Mutating a nanobody against a HicA family toxin

How can one binder satisfy a surface where acidic and basic side chains, nonpolar groups and exposed backbone lie close together? Covering nonpolar atoms generally helps, whereas burying polar ones costs hydration unless they find partners. The surface here belonged to a type II toxin-antitoxin HicA family toxin from a Chloroflexota bacterium. All structures and binding outcomes were computed, and none was tested experimentally.

Target: MPRRPRVTGRKVAKVLEKAGFILSRTRGSHHIYRHPESGRRVTVPVHRGRIIPPGTLANILRQAGLNWEDFEGLL

Starting nanobody: EVQLVESGGGLVQAGGSLRLSCVASGILSDSDHLAWYRQPPGNERDWVATIFGTYKLYADSVKGRFTVSRDNAKNTLYLQMNSLEPEDTATYYCWDRNRKIWGQGTLVTVSS

In silico complex, binder last:
């Protein structure tokens, strides 16, 4: 299995924007992104300086329809 | 100004394949969010697939059967459609989100 990248919520948010997601709503530290064409919604916890836990990152990618290769290519 | 022109539509039997093309009149870049939509007769336009750089996303109804791709040398977006079903009958449109432009569409008819 490839190594999981260690990234912050802000970095994940940037990847989602590159993949065409648009910030729809913010509820506290939770930034909710929506993909206009597909209708997918992804919630990203954004905490200053914190690395997203690996399980949380995997779930975010699944919600976004990204595999790990897609994610790494958009970093 | 960029214009999009689709081609490759036609009549095909169920189980068959078609490849649609969308040729841009200007230069497309990897920063463009390009998509295919389809409009079945008498229905609303539905999203089919999106491509941005190497990232590809598909509607559940076409996943595993359709493949979106791009040929940078030809300024062309493709939709390879395999294992076609009558429910895939629609006018297919190319969409550039960044420029907010649609192509004119190409009709695909899948007969049983």
């Amino acid at each position: 299995m490839p190594r999981r990248p260690r990234v912050t919520g802000r970095k994940v948010a940037k990847v989602l924007e590159k993949a065409g997601f648009i910030l729809s709503r913010t509820r506290g530290s939770h930034h909710i992104y929506r993909h206009p064409e597909s209708g997918r919604r992804v919630t990203v916890p954004v905490h200053r300086g914190r690395i997203i836990p690996p399980g949380t990152l995997a779930n975010i990618l699944r919600q976004a329809g990204l595999n790990w290769e897609d994610f790494e290519g958009l970093l | 100004e960029v214009q999009l022109v689709e081609s490759g539509g036609g009549l095909v039997q169920a189980g068959g394949s078609l490849r649609l093309s969308c040729v841009a009149s200007g230069i497309l870049s990897d920063s463009d969010h390009l998509a295919w939509y389809r409009q079945p007769p008498g229905n609303e336009r539905d999203w089919v697939a999106t491509i941005f750089g190497t990232y590809k996303l598909y509607a559940d109804s076409v996943k595993g059967r359709f493949t979106v791709s791009r040929d940078n040398a030809k300024n062309t977006l493709y939709l390879q459609m395999n294992s076609l079903e009558p429910e895939d009958t629609a006018t297919y449109y190319c969409w550039d989100r960044n420029r907010k432009i649609w192509g004119q569409g190409t009709l695909v008819t899948v007969s049983s």

Numbering runs sequentially along each chain, with no antibody scheme. Mutations always refer to the binder, and each mutant was made from and compared with the incumbent, the best design so far.

1. With H33→V and L57→E, the complex was predicted to be less tight than the incumbent's. In CDR1, H33 had hydrogen-bonded to the backbone of target G20, which valine's side chain cannot do. In CDR2, L57 had rested against target H35, R40 and G65. No reliable pose emerged to separate the effects.

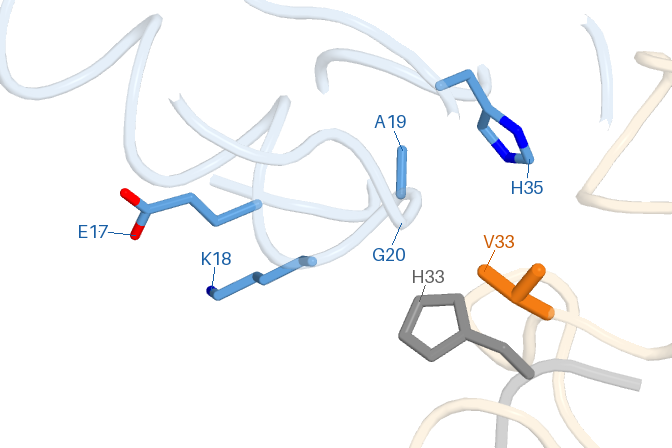
H33→V near target K18, A19 and G20, with the old side chain gray, the new one orange and target residues blue. Throughout, dashed lines are the polar contacts of just the one model drawn; the text counts only contacts that most of the models share.

2. The F52→Y, R99→N mutant seemed, in the model, to bind about as strongly as the incumbent, which stayed. The CDR2 ring exchanged target K18 for A19, and binder W95 met target E37. Position 99 in CDR3 had no lasting contact either way. An added hydroxyl appeared tolerable at 52.

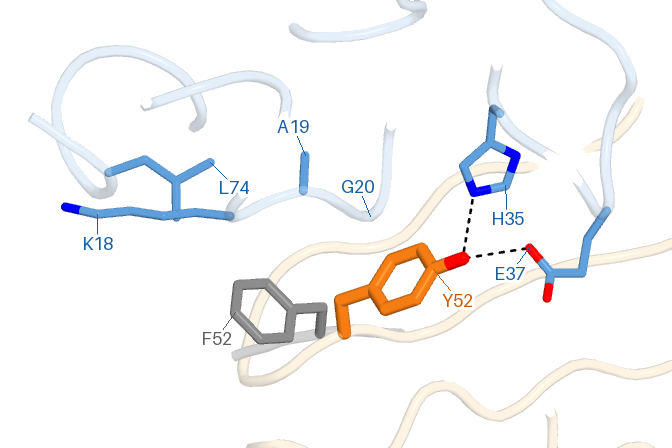
F52→Y near target K18, A19 and G20.

3. Judged against the incumbent, the Y55→R, L57→V mutant's predicted hold was looser. In CDR2, Y55 had covered target A19, L66 and D70 and hydrogen-bonded to the A64 backbone. Arginine may have suited that largely nonpolar patch poorly, while valine shortened 57, but the placement was uncertain.

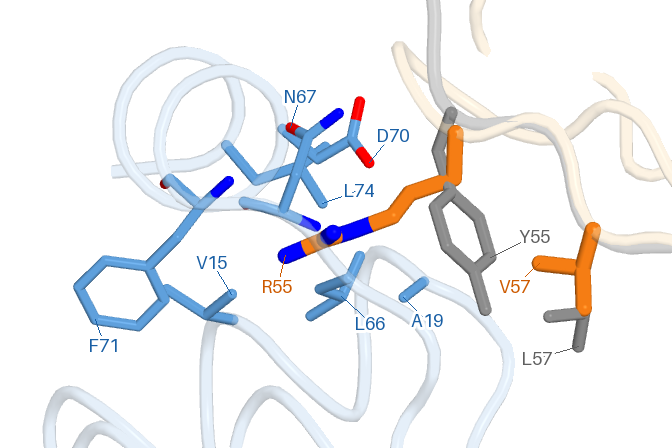
Y55→R and L57→V, overlaid on the earlier pose, near target A19, L66 and D70.

4. T50→A with T54→I was flagged for a possible affinity loss. Of these CDR2 threonines, T50 had leaned on target H35 and T54 had only grazed target D70. Trimming one or making the other nonpolar could have mattered; the mutant could not be placed reliably.

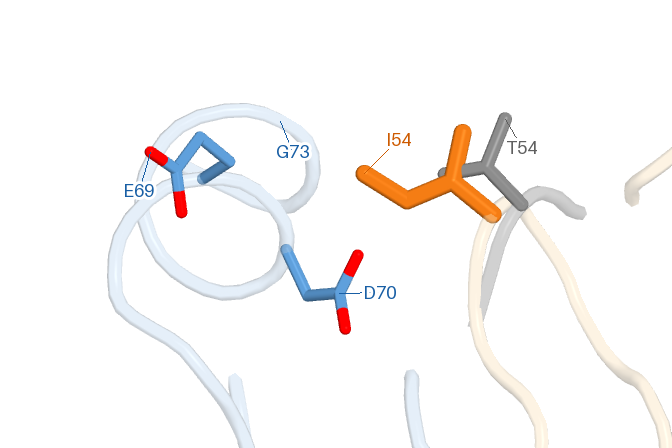
T54→I near target E69, D70 and G73.

5. The H33→E, L57→S mutant was dropped, being predicted to bind worse. Glutamate could not normally donate histidine's hydrogen bond to target G20, and serine offered little of leucine's bulk beside target H35. Without a dependable pose, both explanations remained conjecture.

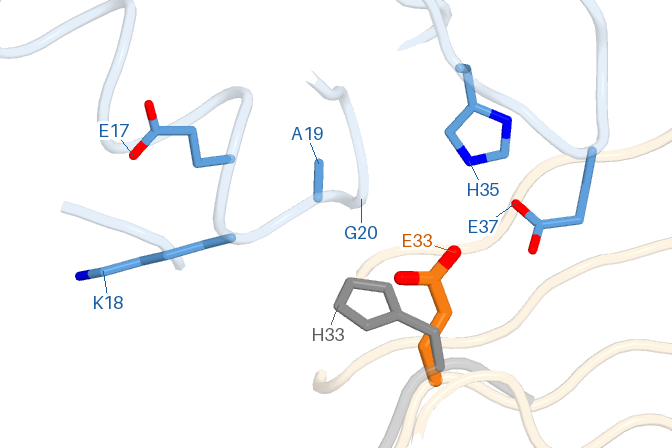
H33→E, overlaid on the earlier pose, near target K18, G20 and E37.

6. Under Y55→T and L57→V, the interface was expected to weaken. Both side chains shrank, plausibly leaving target A19, L66 and H35 less covered, although the new arrangement was unresolved.

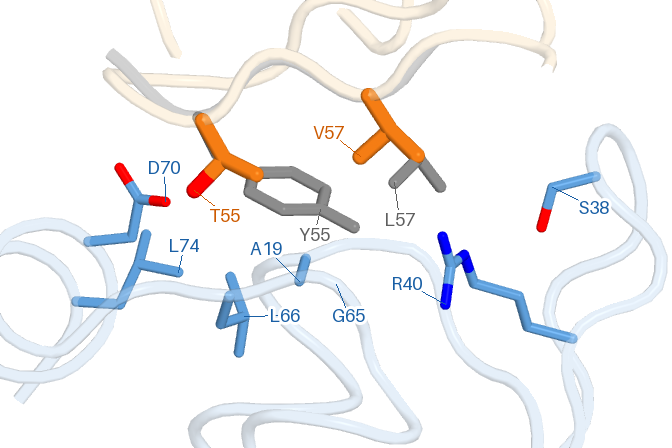
Y55→T and L57→V, overlaid on the earlier pose, near target A19, R40 and L66.

7. With L28→I and S31→K, the complex was predicted to be far tighter, and this mutant became the incumbent. Neither CDR1 position contacted the target consistently, before or after. Binder W95 gained a hydrogen bond to target E37, so the effect may have been indirect, but the contacts did not explain its size.

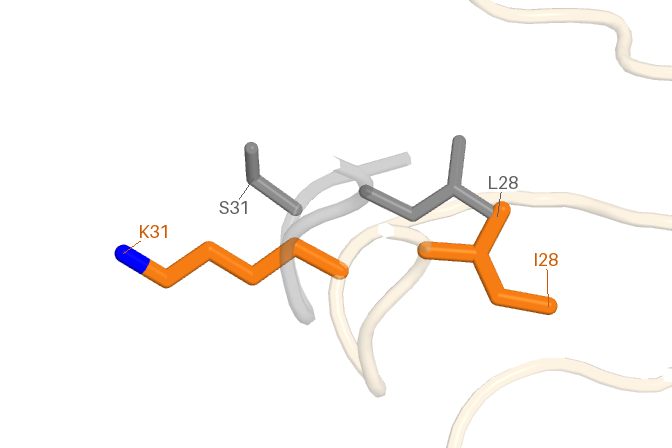
L28→I and S31→K, with no target residue close enough to draw.

8. The Y55→K, R97→E mutant seemed, by prediction, to bind much less strongly. In CDR3, R97 had formed a salt bridge with target E37, hydrogen-bonded to the G20 backbone and touched P36. Glutamate would probably repel that acid, while lysine brought charge to the patch beneath 55. No credible pose was found.

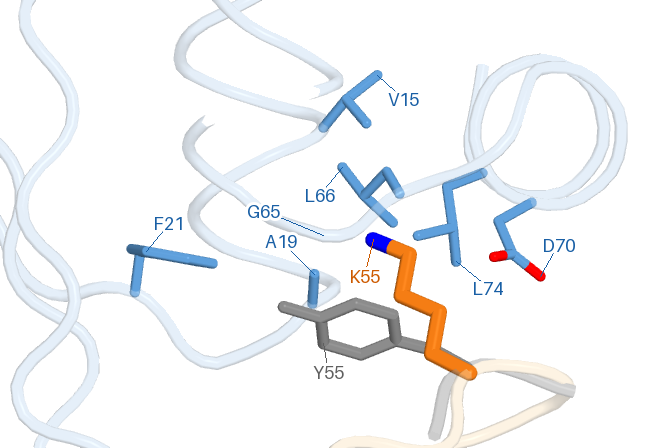
Y55→K, overlaid on the earlier pose, near target A19, L66 and D70.

9. Beside the incumbent's, the Y55→R, L57→F mutant's computed hold was far looser, and its position uncertain. Arginine had now fared badly with both a smaller and a larger residue at 57, suggesting, without proving, that charge was unwelcome beside target A19 and L66.

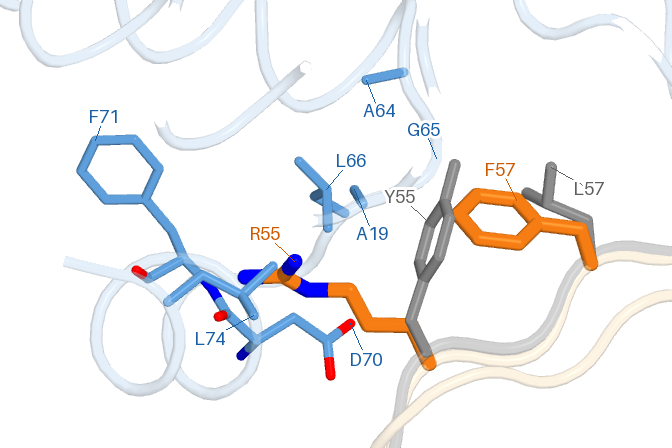
Y55→R and L57→F, overlaid on the earlier pose, near target A19, L66 and D70.

10. D32→Y with N98→D was flagged for a predicted affinity gain and became the incumbent. The pair moved a negative charge from CDR1 to CDR3, but neither position engaged the target steadily in either design. Binder W95 even lost its hydrogen bond to target E37, leaving the gain unexplained.

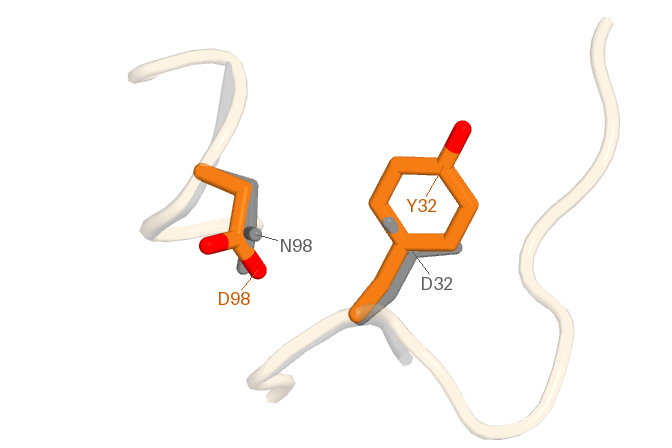
D32→Y and N98→D, with no target residue close enough to draw.

11. The F52→E, Y55→S mutant was dropped for far worse predicted binding. F52 had lain against target K18 and A19, and Y55 against target A19, G65 and L66. Replacing both rings with polar groups probably stripped away nonpolar coverage, though no trustworthy pose showed this.

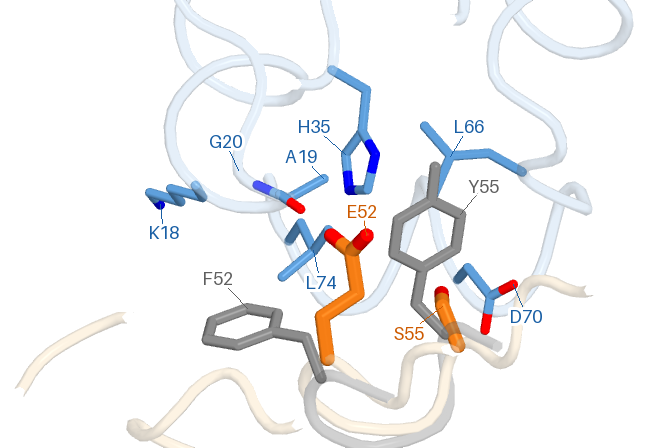
F52→E and Y55→S, overlaid on the earlier pose, near target K18, A19 and L66.

12. Under T50→H and R97→Y, the interface was expected to become much weaker. Histidine might have crowded target H35, where threonine had fitted, and tyrosine could not supply arginine's salt bridge to target E37. The model settled on no clear arrangement.

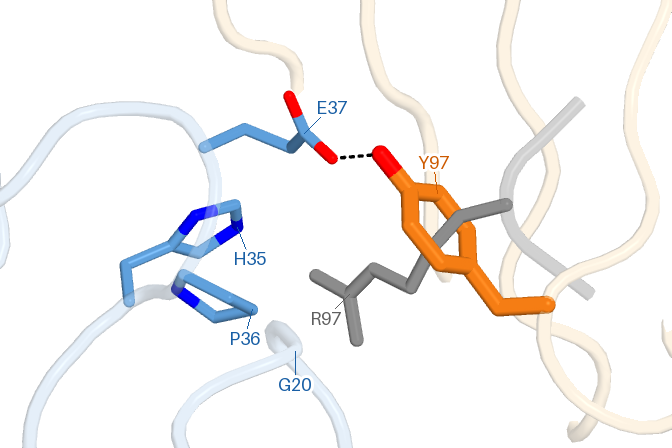
R97→Y near target G20, P36 and E37.

13. With A35→P and F52→R, the complex was predicted to be far less tight, with no well-defined pose. Binder A35, at the end of CDR1, had just brushed target E37. Proline may have disturbed the backbone there, while arginine put positive charge where phenylalanine had met target K18.

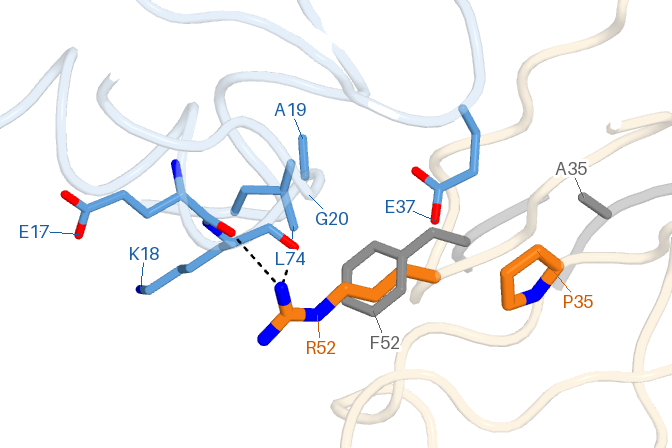
A35→P and F52→R near target K18, A19 and E37.

14. The F52→L, Y55→D mutant appeared in the calculations to bind much less strongly. Leucine kept 52 nonpolar but lost the flat ring, and aspartate put an acid by target A19 and L66, near D70. Either could have hurt, and the geometry stayed undetermined.

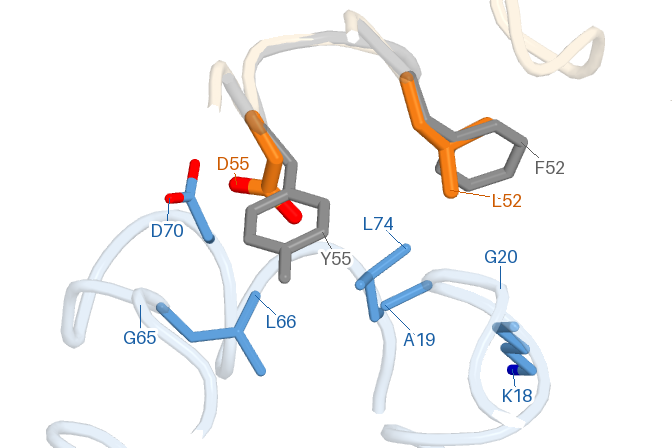
F52→L and Y55→D, overlaid on the earlier pose, near target A19, L66 and D70.

15. Measured by prediction against the incumbent, the F52→Y, R97→H mutant's hold was far looser. The binder shifted: H97 lay against target K18, without the E37 salt bridge, and Y52 merely skimmed target G73. Binder H33 left target G20 for K18 and binder T50 lost target H35, although binder Y55 reached target D70 and L74. Since Y52 had been tolerated earlier, losing arginine was the likelier cause.

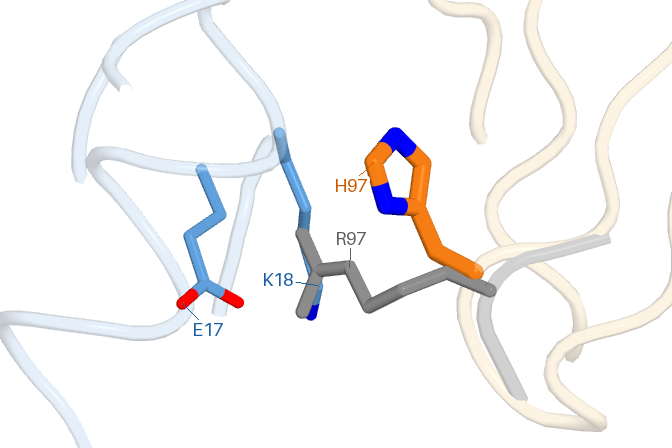
R97→H near target E17 and K18, with the old binder overlaid on the new pose.

16. T50→N with W95→G was flagged for a large predicted affinity loss. T50 had touched target H35, whereas W95 in CDR3 had only lightly met target E37. Removing so large a ring may have unsettled the binder's own structure, but no firm pose was available to check.

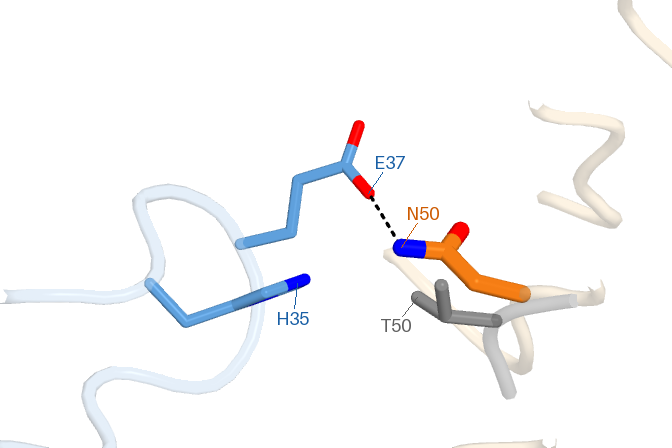
T50→N near target H35 and E37.

17. The T54→R, Y55→N mutant was dropped, with far worse predicted binding. T54 had by now been hydrogen-bonding to target D70; arginine, despite its opposite charge to that acid, found no stable partner. N55 kept target A19 but lost G65, L66 and the A64 backbone bond, suggesting inadequate coverage. Binder H33 lost its bonds to target K18 and G20, while binder Y58 gained a backbone hydrogen bond to target R40.

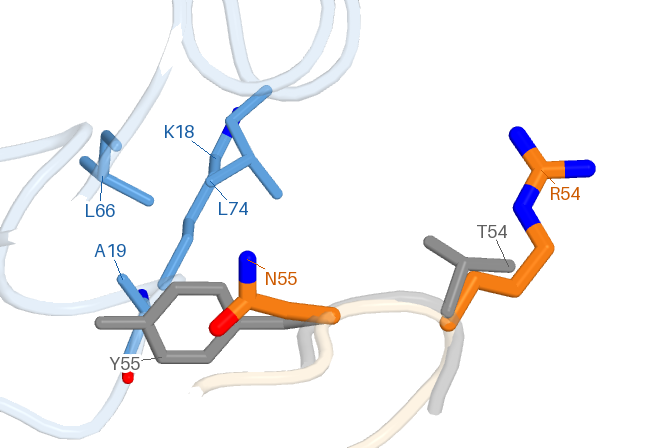
T54→R and Y55→N near target A19, L66 and L74, with the old binder overlaid on the new pose.

18. Under A35→T and Y55→I, the interface was expected to strengthen, and this mutant became the incumbent. Binder T35 pressed against target E37, which alanine had hardly reached. I55 gave up the bond to target A64 but contacted A19, L66, D70 and L74, suggesting that nonpolar fit mattered more than tyrosine's hydroxyl. In the framework, binder Y37 gained a hydrogen bond to the target's E37 backbone, and binder W47 reached target H35 and R40. Binder H33 again lost its bonds to target K18 and G20, so they appeared dispensable. Neither mutation could be credited alone.

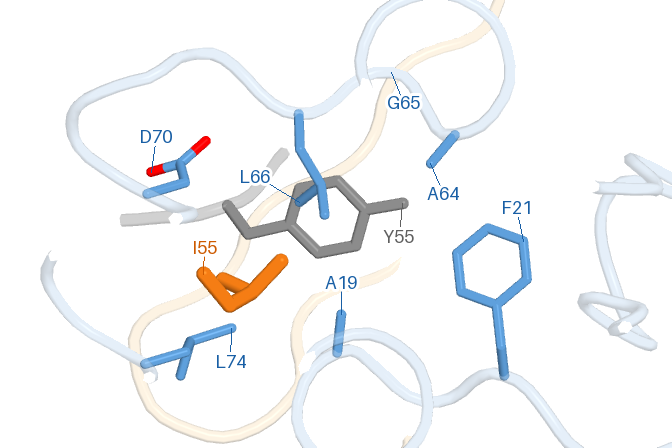
Y55→I near target A19, L66, D70 and L74.

That last mutant was the best overall, with a confidently modelled interface and far better predicted binding than the start. It carried L28→I, S31→K, D32→Y, A35→T, Y55→I and N98→D.

Final nanobody: EVQLVESGGGLVQAGGSLRLSCVASGIISDKYHLTWYRQPPGNERDWVATIFGTIKLYADSVKGRFTVSRDNAKNTLYLQMNSLEPEDTATYYCWDRDRKIWGQGTLVTVSS

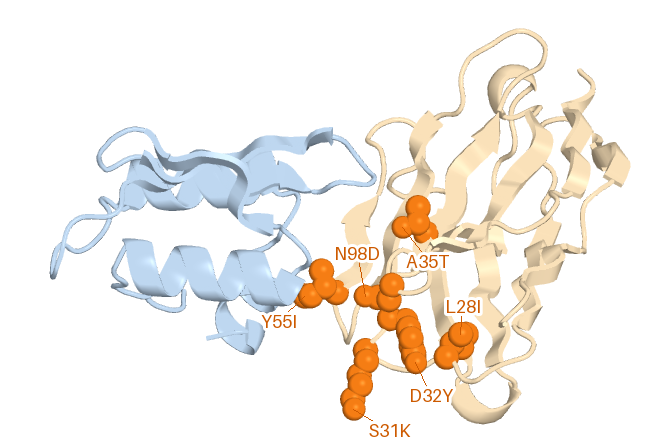
The final complex, with the target pale blue, the binder pale orange and side chains differing from the start as orange spheres.

The predictions favored surrounding target E37 with binder R97 for a salt bridge, W95 and Y37 for hydrogen bonds, and T35 for close contact. They favored nonpolar isoleucine at binder 55 against target A19, L66 and L74, and an aromatic ring at 52 beside target K18 and A19. Binder T50, L57 and W47 covered target H35, while binder D60 and the Y58 backbone paired with target R40. Substitutions at 28, 31, 32 and 98 accompanied gains without steady contact. Because mutations came in pairs, the warnings are inferences: avoid charged or small polar residues at 55, charge at 52, proline at 35, and replacing T50, L57 or R97.